# Nanobody mutations at a helical site on acyl-CoA-binding protein

A binder at this site had to satisfy two kinds of chemistry at once. Helices and a loop presented aliphatic side chains and tyrosine rings that could be buried, but among them lay charged groups and backbone atoms that are costly to shield from water without a partner. The target was acyl-CoA-binding protein from Sauria, and the binder was a 120-residue nanobody. All complexes were modelled and all binding outcomes predicted from them, not measured.

Target sequence: MSEAAFQKAAEEVKQLKSQPTDQEMLQVYSHYKQATVGDVNTGMSKEDAMKAYIAKVEELKGKYGI

Starting nanobody: QVQLQESGGGLVQPGGSLRLSCAASGSIFVFYTFGWYRQAPGKQREQVATIAPVNETNYADSVKGRFTISRDNAKNTVYLQMNSLKPEDTAVYYCNARFAFSDSPEDTSWGQGTQVTVSS

Backbone model:
Amino acid sequence: MSEAAFQKAAEEVKQLKSQPTDQEMLQVYSHYKQATVGDVNTGMSKEDAMKAYIAKVEELKGKYGI
Amino acid sequence: QVQLQESGGGLVQPGGSLRLSCAASGSIFVFYTFGWYRQAPGKQREQVATIAPVNETNYADSVKGRFTISRDNAKNTVYLQMNSLKPEDTAVYYCNARFAFSDSPEDTSWGQGTQVTVSS
């Protein structure tokens, strides 16, 4: 999973045409924090968190447009 | 770019209260960390309080227990409730917005400031 792809997805949330719900924001933010800071107690790897973040951003792009 | 407009400043007696508002527009509000900063004459600007997208807050020691930062994502507005005000709280108060998913300084925006004066 490319670091460049992760950084691109991080920027793309600024481009959404409308504001996600608080729950959707929490999901995106949680995956971002896991991918960048990590939490060794969760069992989720940095790589899995990056994939989850990218997948969630793609879902939001489909729902809200960019 | 996020545009920020502060309001709610004014003159108040020691021990009094004010609530500052910061209206944000021009970007996706829920993805920003917001903060209140202040600058008294002859002093450097200092952080007063911040609030992250998940409502995690931080306060300067000098205001803990007296000031509360909050956000209303439905209204795209950040607040600073200031209680038990002291003369040393006199300053211009600025709202700040920083995109939460970047460390880049170019993703930071400032309001014009609102004056708070605490005096008898």
């Amino acid at each position: 999973m490319s670091e460049a792809a992760f950084q691109k997805a991080a920027e793309e949330v600024k481009q959404l045409k409308s504001q996600p719900t608080d729950q959707e924001m929490l999901q995106v933010y949680s995956h971002y924090k896991q991918a960048t800071v990590g939490d060794v107690n969760t069992g989720m790897s940095k790589e899995d968190a990056m994939k989850a973040y990218i997948a969630k951003v793609e879902e939001l792009k489909g729902k809200y447009g960019i | 770019q996020v545009q920020l407009q502060e309001s709610g400043g004014g003159l108040v007696q020691p021990g009094g209260s004010l609530r500052l508002s910061c209206a944000a527009s021009g970007s996706i509000f829920v993805f920003y960390t917001f903060g209140w900063y202040r600058q008294a004459p002859g002093k450097q600007r200092e952080q007063v309080a911040t609030i992250a997208p998940v409502n995690e807050t931080n306060y300067a020691d000098s205001v803990k227990g007296r000031f509360t930062i909050s956000r209303d994502n439905a209204k795209n507005t950040v607040y600073l409730q200031m209680n038990s005000l002291k003369p040393e709280d006199t300053a211009v108060y600025y709202c700040n917005a920083r995109f939460a998913f970047s460390d880049s300084p170019e993703d930071t925006s400032w309001g014009q400031g609102t004056q708070v004066t605490v005096s008898s």

Residues were numbered sequentially along each chain, without an antibody numbering scheme. All mutations were in the binder, and each variant was built on and compared with the running best, initially the starting nanobody.

## 1. F99Y + F101G

F99Y + F101G ranked lower and was discarded. In CDR3, F99 had rested against target A10, V13 and K14, while F101 had met target V13, V28, Y29 and Y32. The variant could not be placed reliably. Glycine removed a large hydrophobic side chain, a plausible cause, although the mutations were not separated.

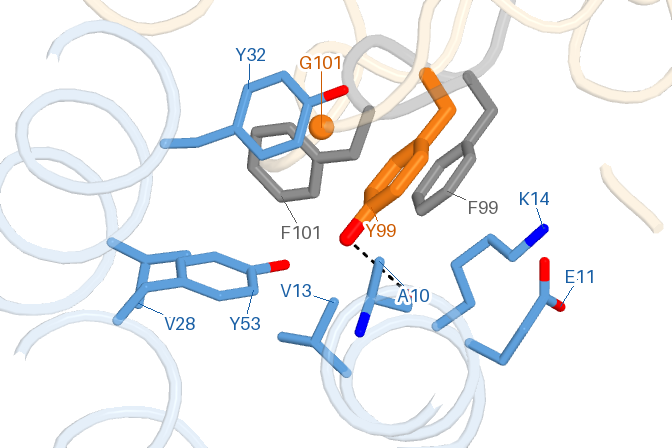
F99Y + F101G near target A10, V13, K14, V28 and Y32, with old side chains gray, new ones orange and target residues blue. In every panel, a dashed line is a polar contact in that particular model; the description keeps to bonds found in a majority of the models.

## 2. F29N + P53L + F99V

Predicted binding was reduced by F29N + P53L + F99V. Binder F29 in CDR1 had formed a backbone hydrogen bond to target Q19, and P53 in CDR2 had lain against target M25 and Y29. With all three loops altered and no dependable pose, no single mutation could be blamed.

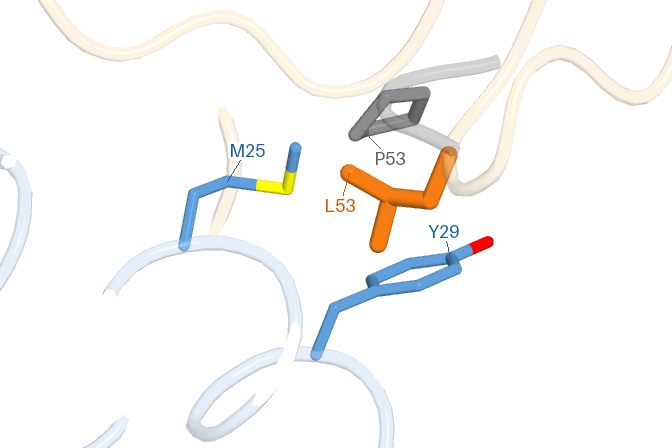
P53L laid onto the earlier design's pose, with target M25 and Y29.

## 3. F101M

Computed binding went up with F101M, which entered the running best. Methionine preserved the contacts with target V28, Y29 and Y32 and the backbone hydrogen bond to Y32, while exchanging target V13 for Y53. Its flexible chain may have fitted among the tyrosines more easily than a rigid ring.

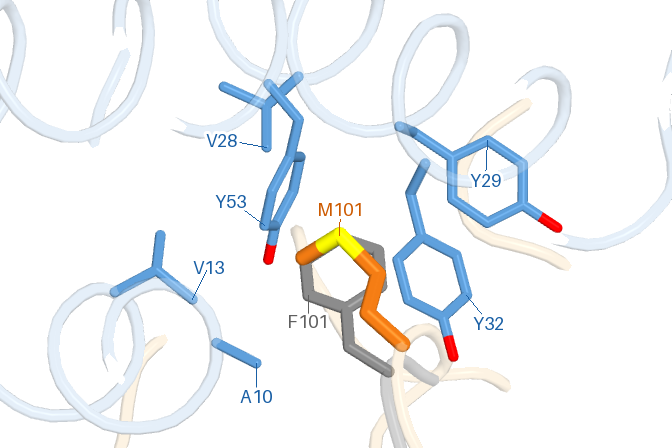
F101M among target V13, V28, Y29, Y32 and Y53.

## 4. F29R + F99W

F29R + F99W was predicted to be harmful and was not kept. Arginine retained the backbone hydrogen bond to target Q19, but neighbouring binder V30 lost its own. Tryptophan touched target V13 and K14 but not A10, suggesting an imperfect fit for the larger ring, though either mutation could have been responsible.

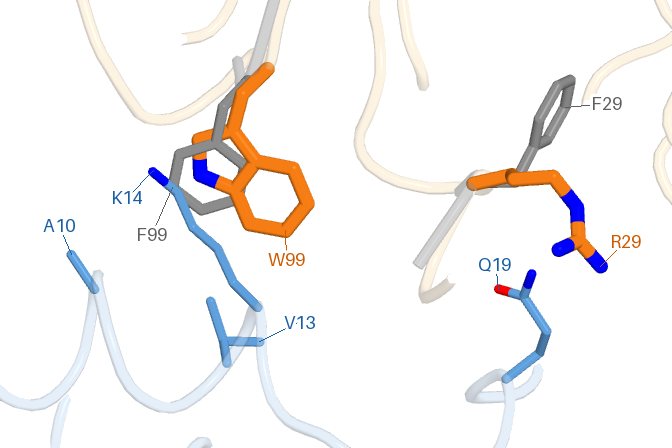
F29R + F99W with target A10, V13, K14 and Q19.

## 5. F31W + A52D

F31W + A52D ranked higher and was carried forward. In CDR1, tryptophan covered target V13, P20, M25 and V28 as phenylalanine had, and added a hydrogen bond to the V13 backbone, which an indole NH can donate. Binder V30 also reached target P20. Position 52 in CDR2 only grazed target Y29 before and after, so the contacts pointed toward tryptophan without isolating its effect.

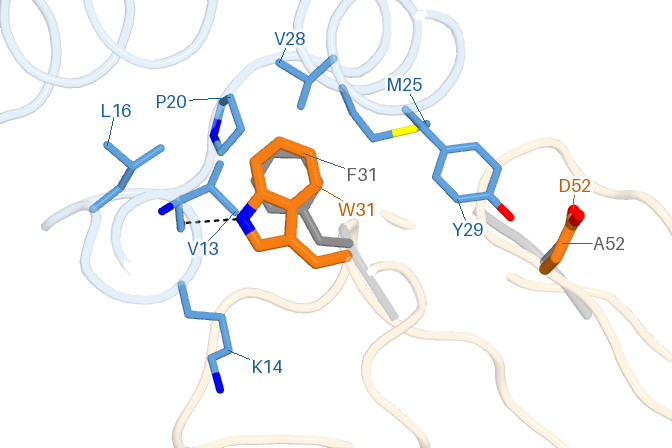
F31W + A52D with target V13, P20, M25, V28 and Y29.

## 6. F99I

With F99I, computed binding fell sharply, and phenylalanine stayed. The ring had lain against target V13 and K14, whereas the isoleucine variant had no trustworthy pose. Both residues are hydrophobic, so shape probably mattered: a short, branched side chain cannot offer the same flat face.

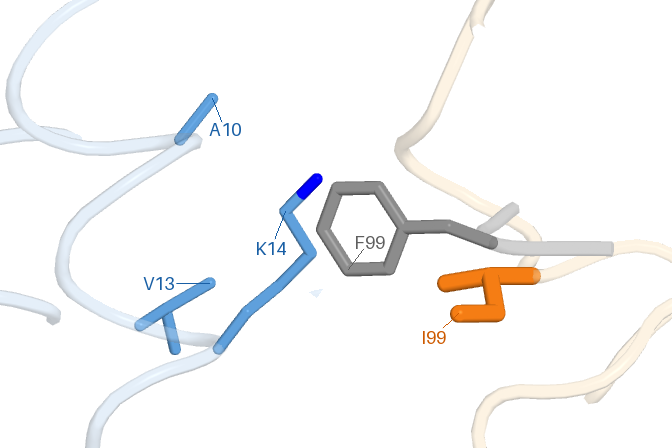
F99I beside target A10, V13 and K14.

## 7. V30T

V30T ranked far lower and was dropped. Valine in CDR1 had touched target Q19, P20 and M25, but threonine kept only M25. Hydrogen bonds from binder F29, W31 and framework N73 disappeared, and new salt bridges from binder D52 and E56 to target K33 did not compensate. Replacing a methyl with a hydroxyl appeared to unsettle this closely packed loop.

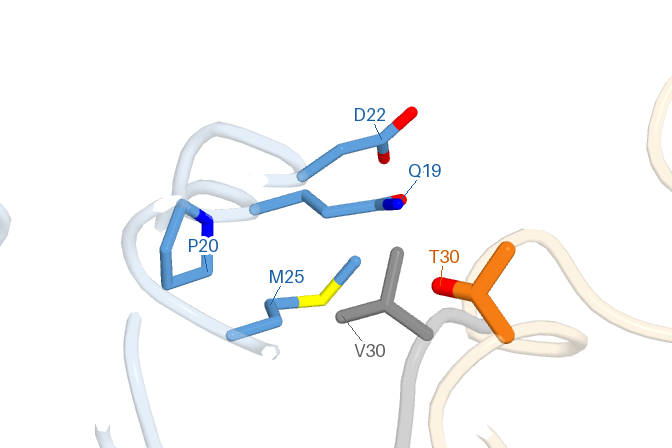
V30T with target Q19, P20, D22 and M25.

## 8. V54A

Predicted binding was improved by V54A, which was retained. Both valine and alanine contacted target Y29. After the mutation, binder D52 also lay against that ring, and binder E56 formed a salt bridge with target K33. The smaller side chain may have let CDR2 settle closer.

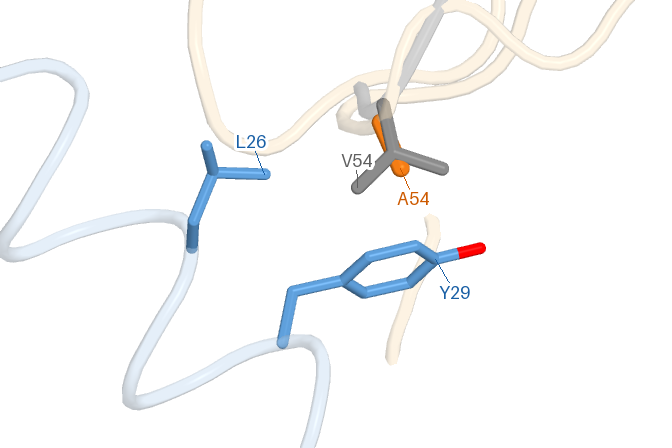
V54A beside target L26 and Y29.

## 9. Y32D + P53A

Y32D + P53A greatly reduced predicted binding and was discarded. Binder Y32 in CDR1 had only brushed target K14, while P53 had contacted target M25 and Y29. No reliable complex emerged. Losing the proline's rigidity or the tyrosine's possible support of the binder's loops could each have contributed.

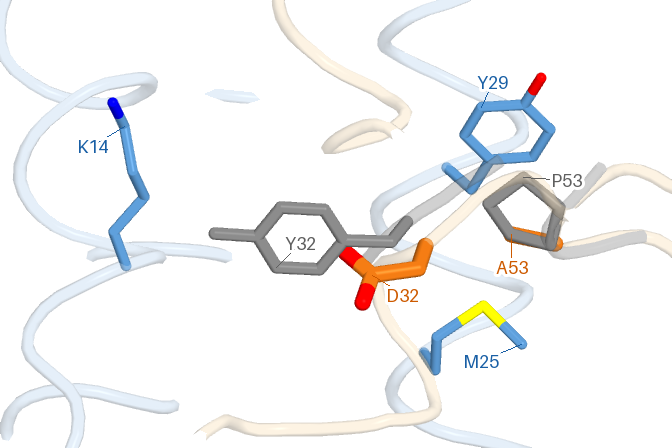
Y32D + P53A with target K14, M25 and Y29.

## 10. R98G + M101F

Computed binding went down with R98G + M101F, and neither was kept. Position 98 in CDR3 had no persistent target contact in either form. Phenylalanine preserved all of methionine's partners, including target Y53, and added target V13 and a backbone hydrogen bond to target Y32. The contacts therefore did not explain the decline.

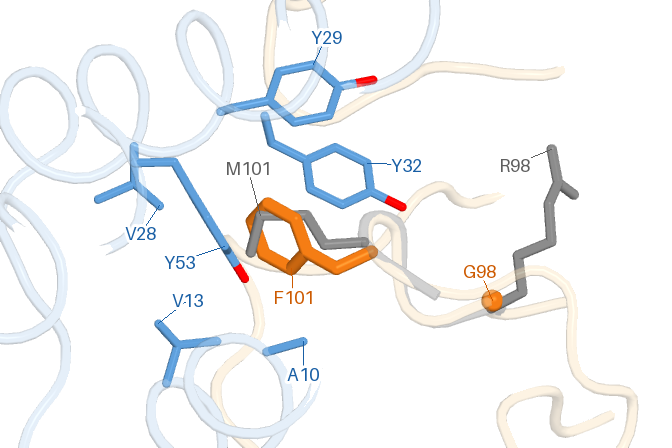
R98G + M101F with target V13, V28, Y29, Y32 and Y53.

## 11. I28D

I28D was predicted to be very harmful, so isoleucine remained. It had lain against target L16 and Q19, whereas aspartate left L16 and scarcely reached Q19. Binder F29 also lost its backbone hydrogen bond to Q19. A short, charged side chain was probably a poor partner for the leucine, loosening this end of CDR1.

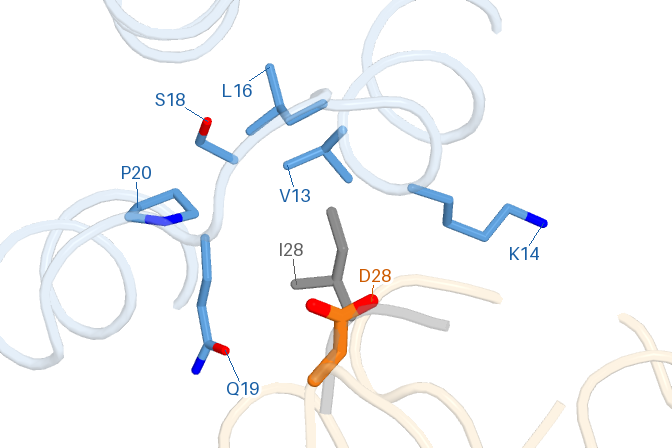
I28D near target L16, S18, Q19 and P20.

## 12. P53F + D107L

P53F + D107L ranked much lower and was set aside. It replaced the proline against target M25 and Y29 with a bulky ring and removed the CDR3 aspartate that had formed a salt bridge with target K14. The pose became uncertain, leaving crowding and the lost charge pair as possible causes.

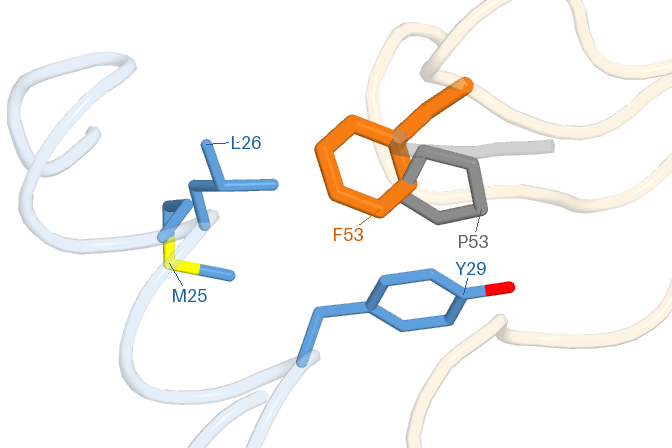
P53F beside target M25, L26 and Y29.

## 13. F99Y + S104D

F99Y + S104D improved predicted binding and joined the running best. Phenylalanine had contacted target A10, V13 and K14; tyrosine stayed against K14 and hydrogen-bonded to the A10 backbone. Position 104 in CDR3 made no lasting target contact either way. The new hydroxyl was the likelier contributor, though not tested alone, and the result suggested that F101G had caused the decline in variant 1.

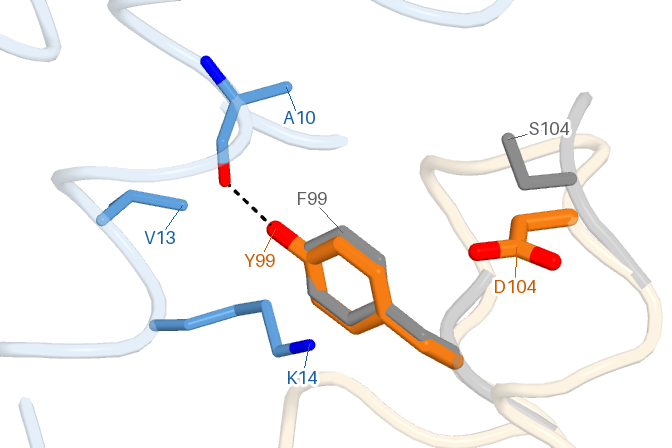
F99Y + S104D with target A10, V13 and K14.

## 14. S27F + T33N + N55G

Computed binding rose with S27F + T33N + N55G, and all three were kept. Positions 27 in CDR1 and 55 in CDR2 lacked consistent target contacts before and after, while N33 in CDR1 gained only a marginal one with target Y29. These contacts did not account for the gain, which may have reflected loop conformation.

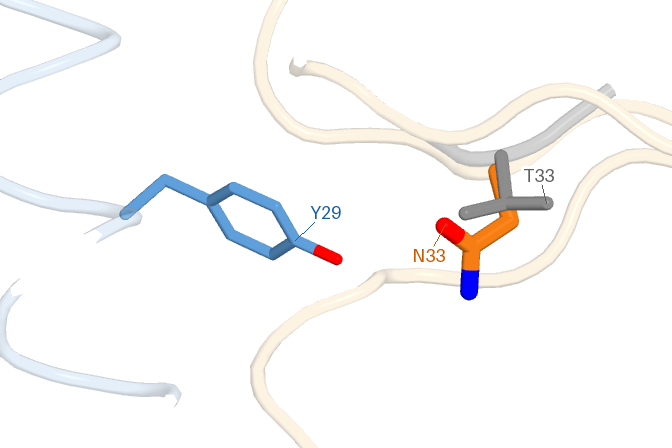
T33N near target Y29.

## 15. M101F

M101F alone ranked far lower, and methionine was retained. Phenylalanine gained target V13 and lost Y53, while binder S102 lost its backbone hydrogen bond to target Y32. Because the ring had reached Y53 in variant 10 and still fared worse, overall fit seemed a better explanation than that one contact.

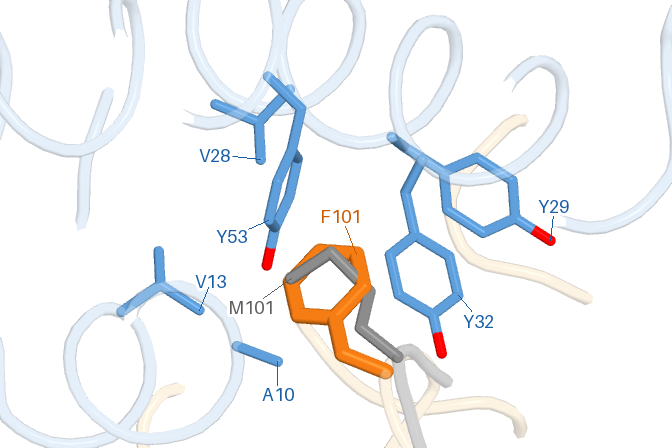
M101F among target V13, V28, Y29, Y32 and Y53.

## 16. W31F

Predicted binding was reduced by W31F, so tryptophan stayed. Phenylalanine covered the same target residues plus L16, but could not hydrogen-bond to the target V13 backbone, and binder V30 lost contact with target P20. This reversal isolated a benefit of tryptophan, probably arising in part from its NH.

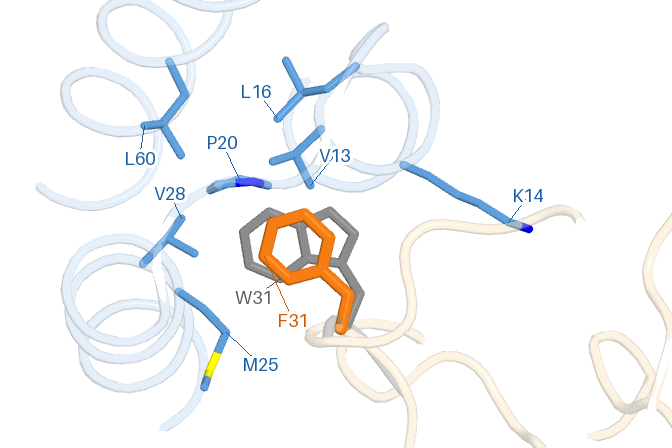
W31F with target V13, L16, P20, M25 and V28.

## The final design and what the predictions favored

Variant 14 was the best overall, ranking far above the start with a confidently modelled interface. It carried S27F + F31W + T33N + A52D + V54A + N55G + F99Y + F101M + S104D.

Final nanobody: QVQLQESGGGLVQPGGSLRLSCAASGFIFVWYNFGWYRQAPGKQREQVATIDPAGETNYADSVKGRFTISRDNAKNTVYLQMNSLKPEDTAVYYCNARYAMSDDPEDTSWGQGTQVTVSS

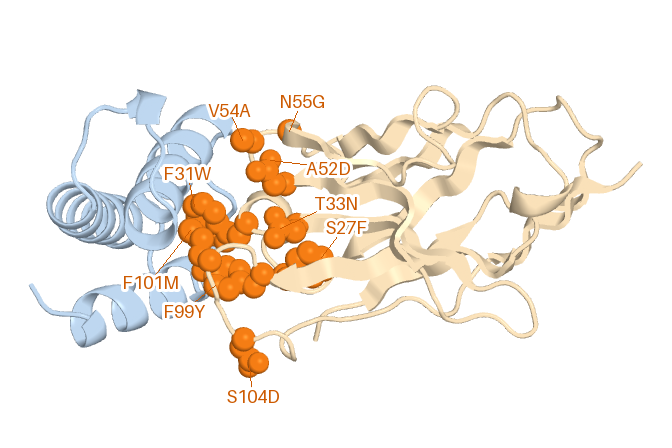
The final complex, with the target pale blue, the binder pale orange and side chains that differ from the start as orange spheres.

In CDR1, the predictions favored aliphatic I28 and V30 against the target's L16–P20 loop, and W31 covering target V13, P20, M25 and V28 while bonding to the V13 backbone. Binder F29 and N73 added backbone hydrogen bonds to target Q19.

In CDR2, they favored compact residues against target Y29, namely A54 and P53, although the proline was only ever replaced alongside other mutations. Binder D52 and E56 paired with target K33. In CDR3, they favored flexible M101 among target Y29, Y32 and Y53, and an aromatic ring at 99 against target K14, with tyrosine also bonding to the A10 backbone.

The clearest changes to avoid were aspartate at binder position 28, threonine at 30, isoleucine at 99 and phenylalanine at 101. Overall, predicted binding favored well-fitted nonpolar side chains, with hydrogen-bond donors placed where the target backbone could accept them.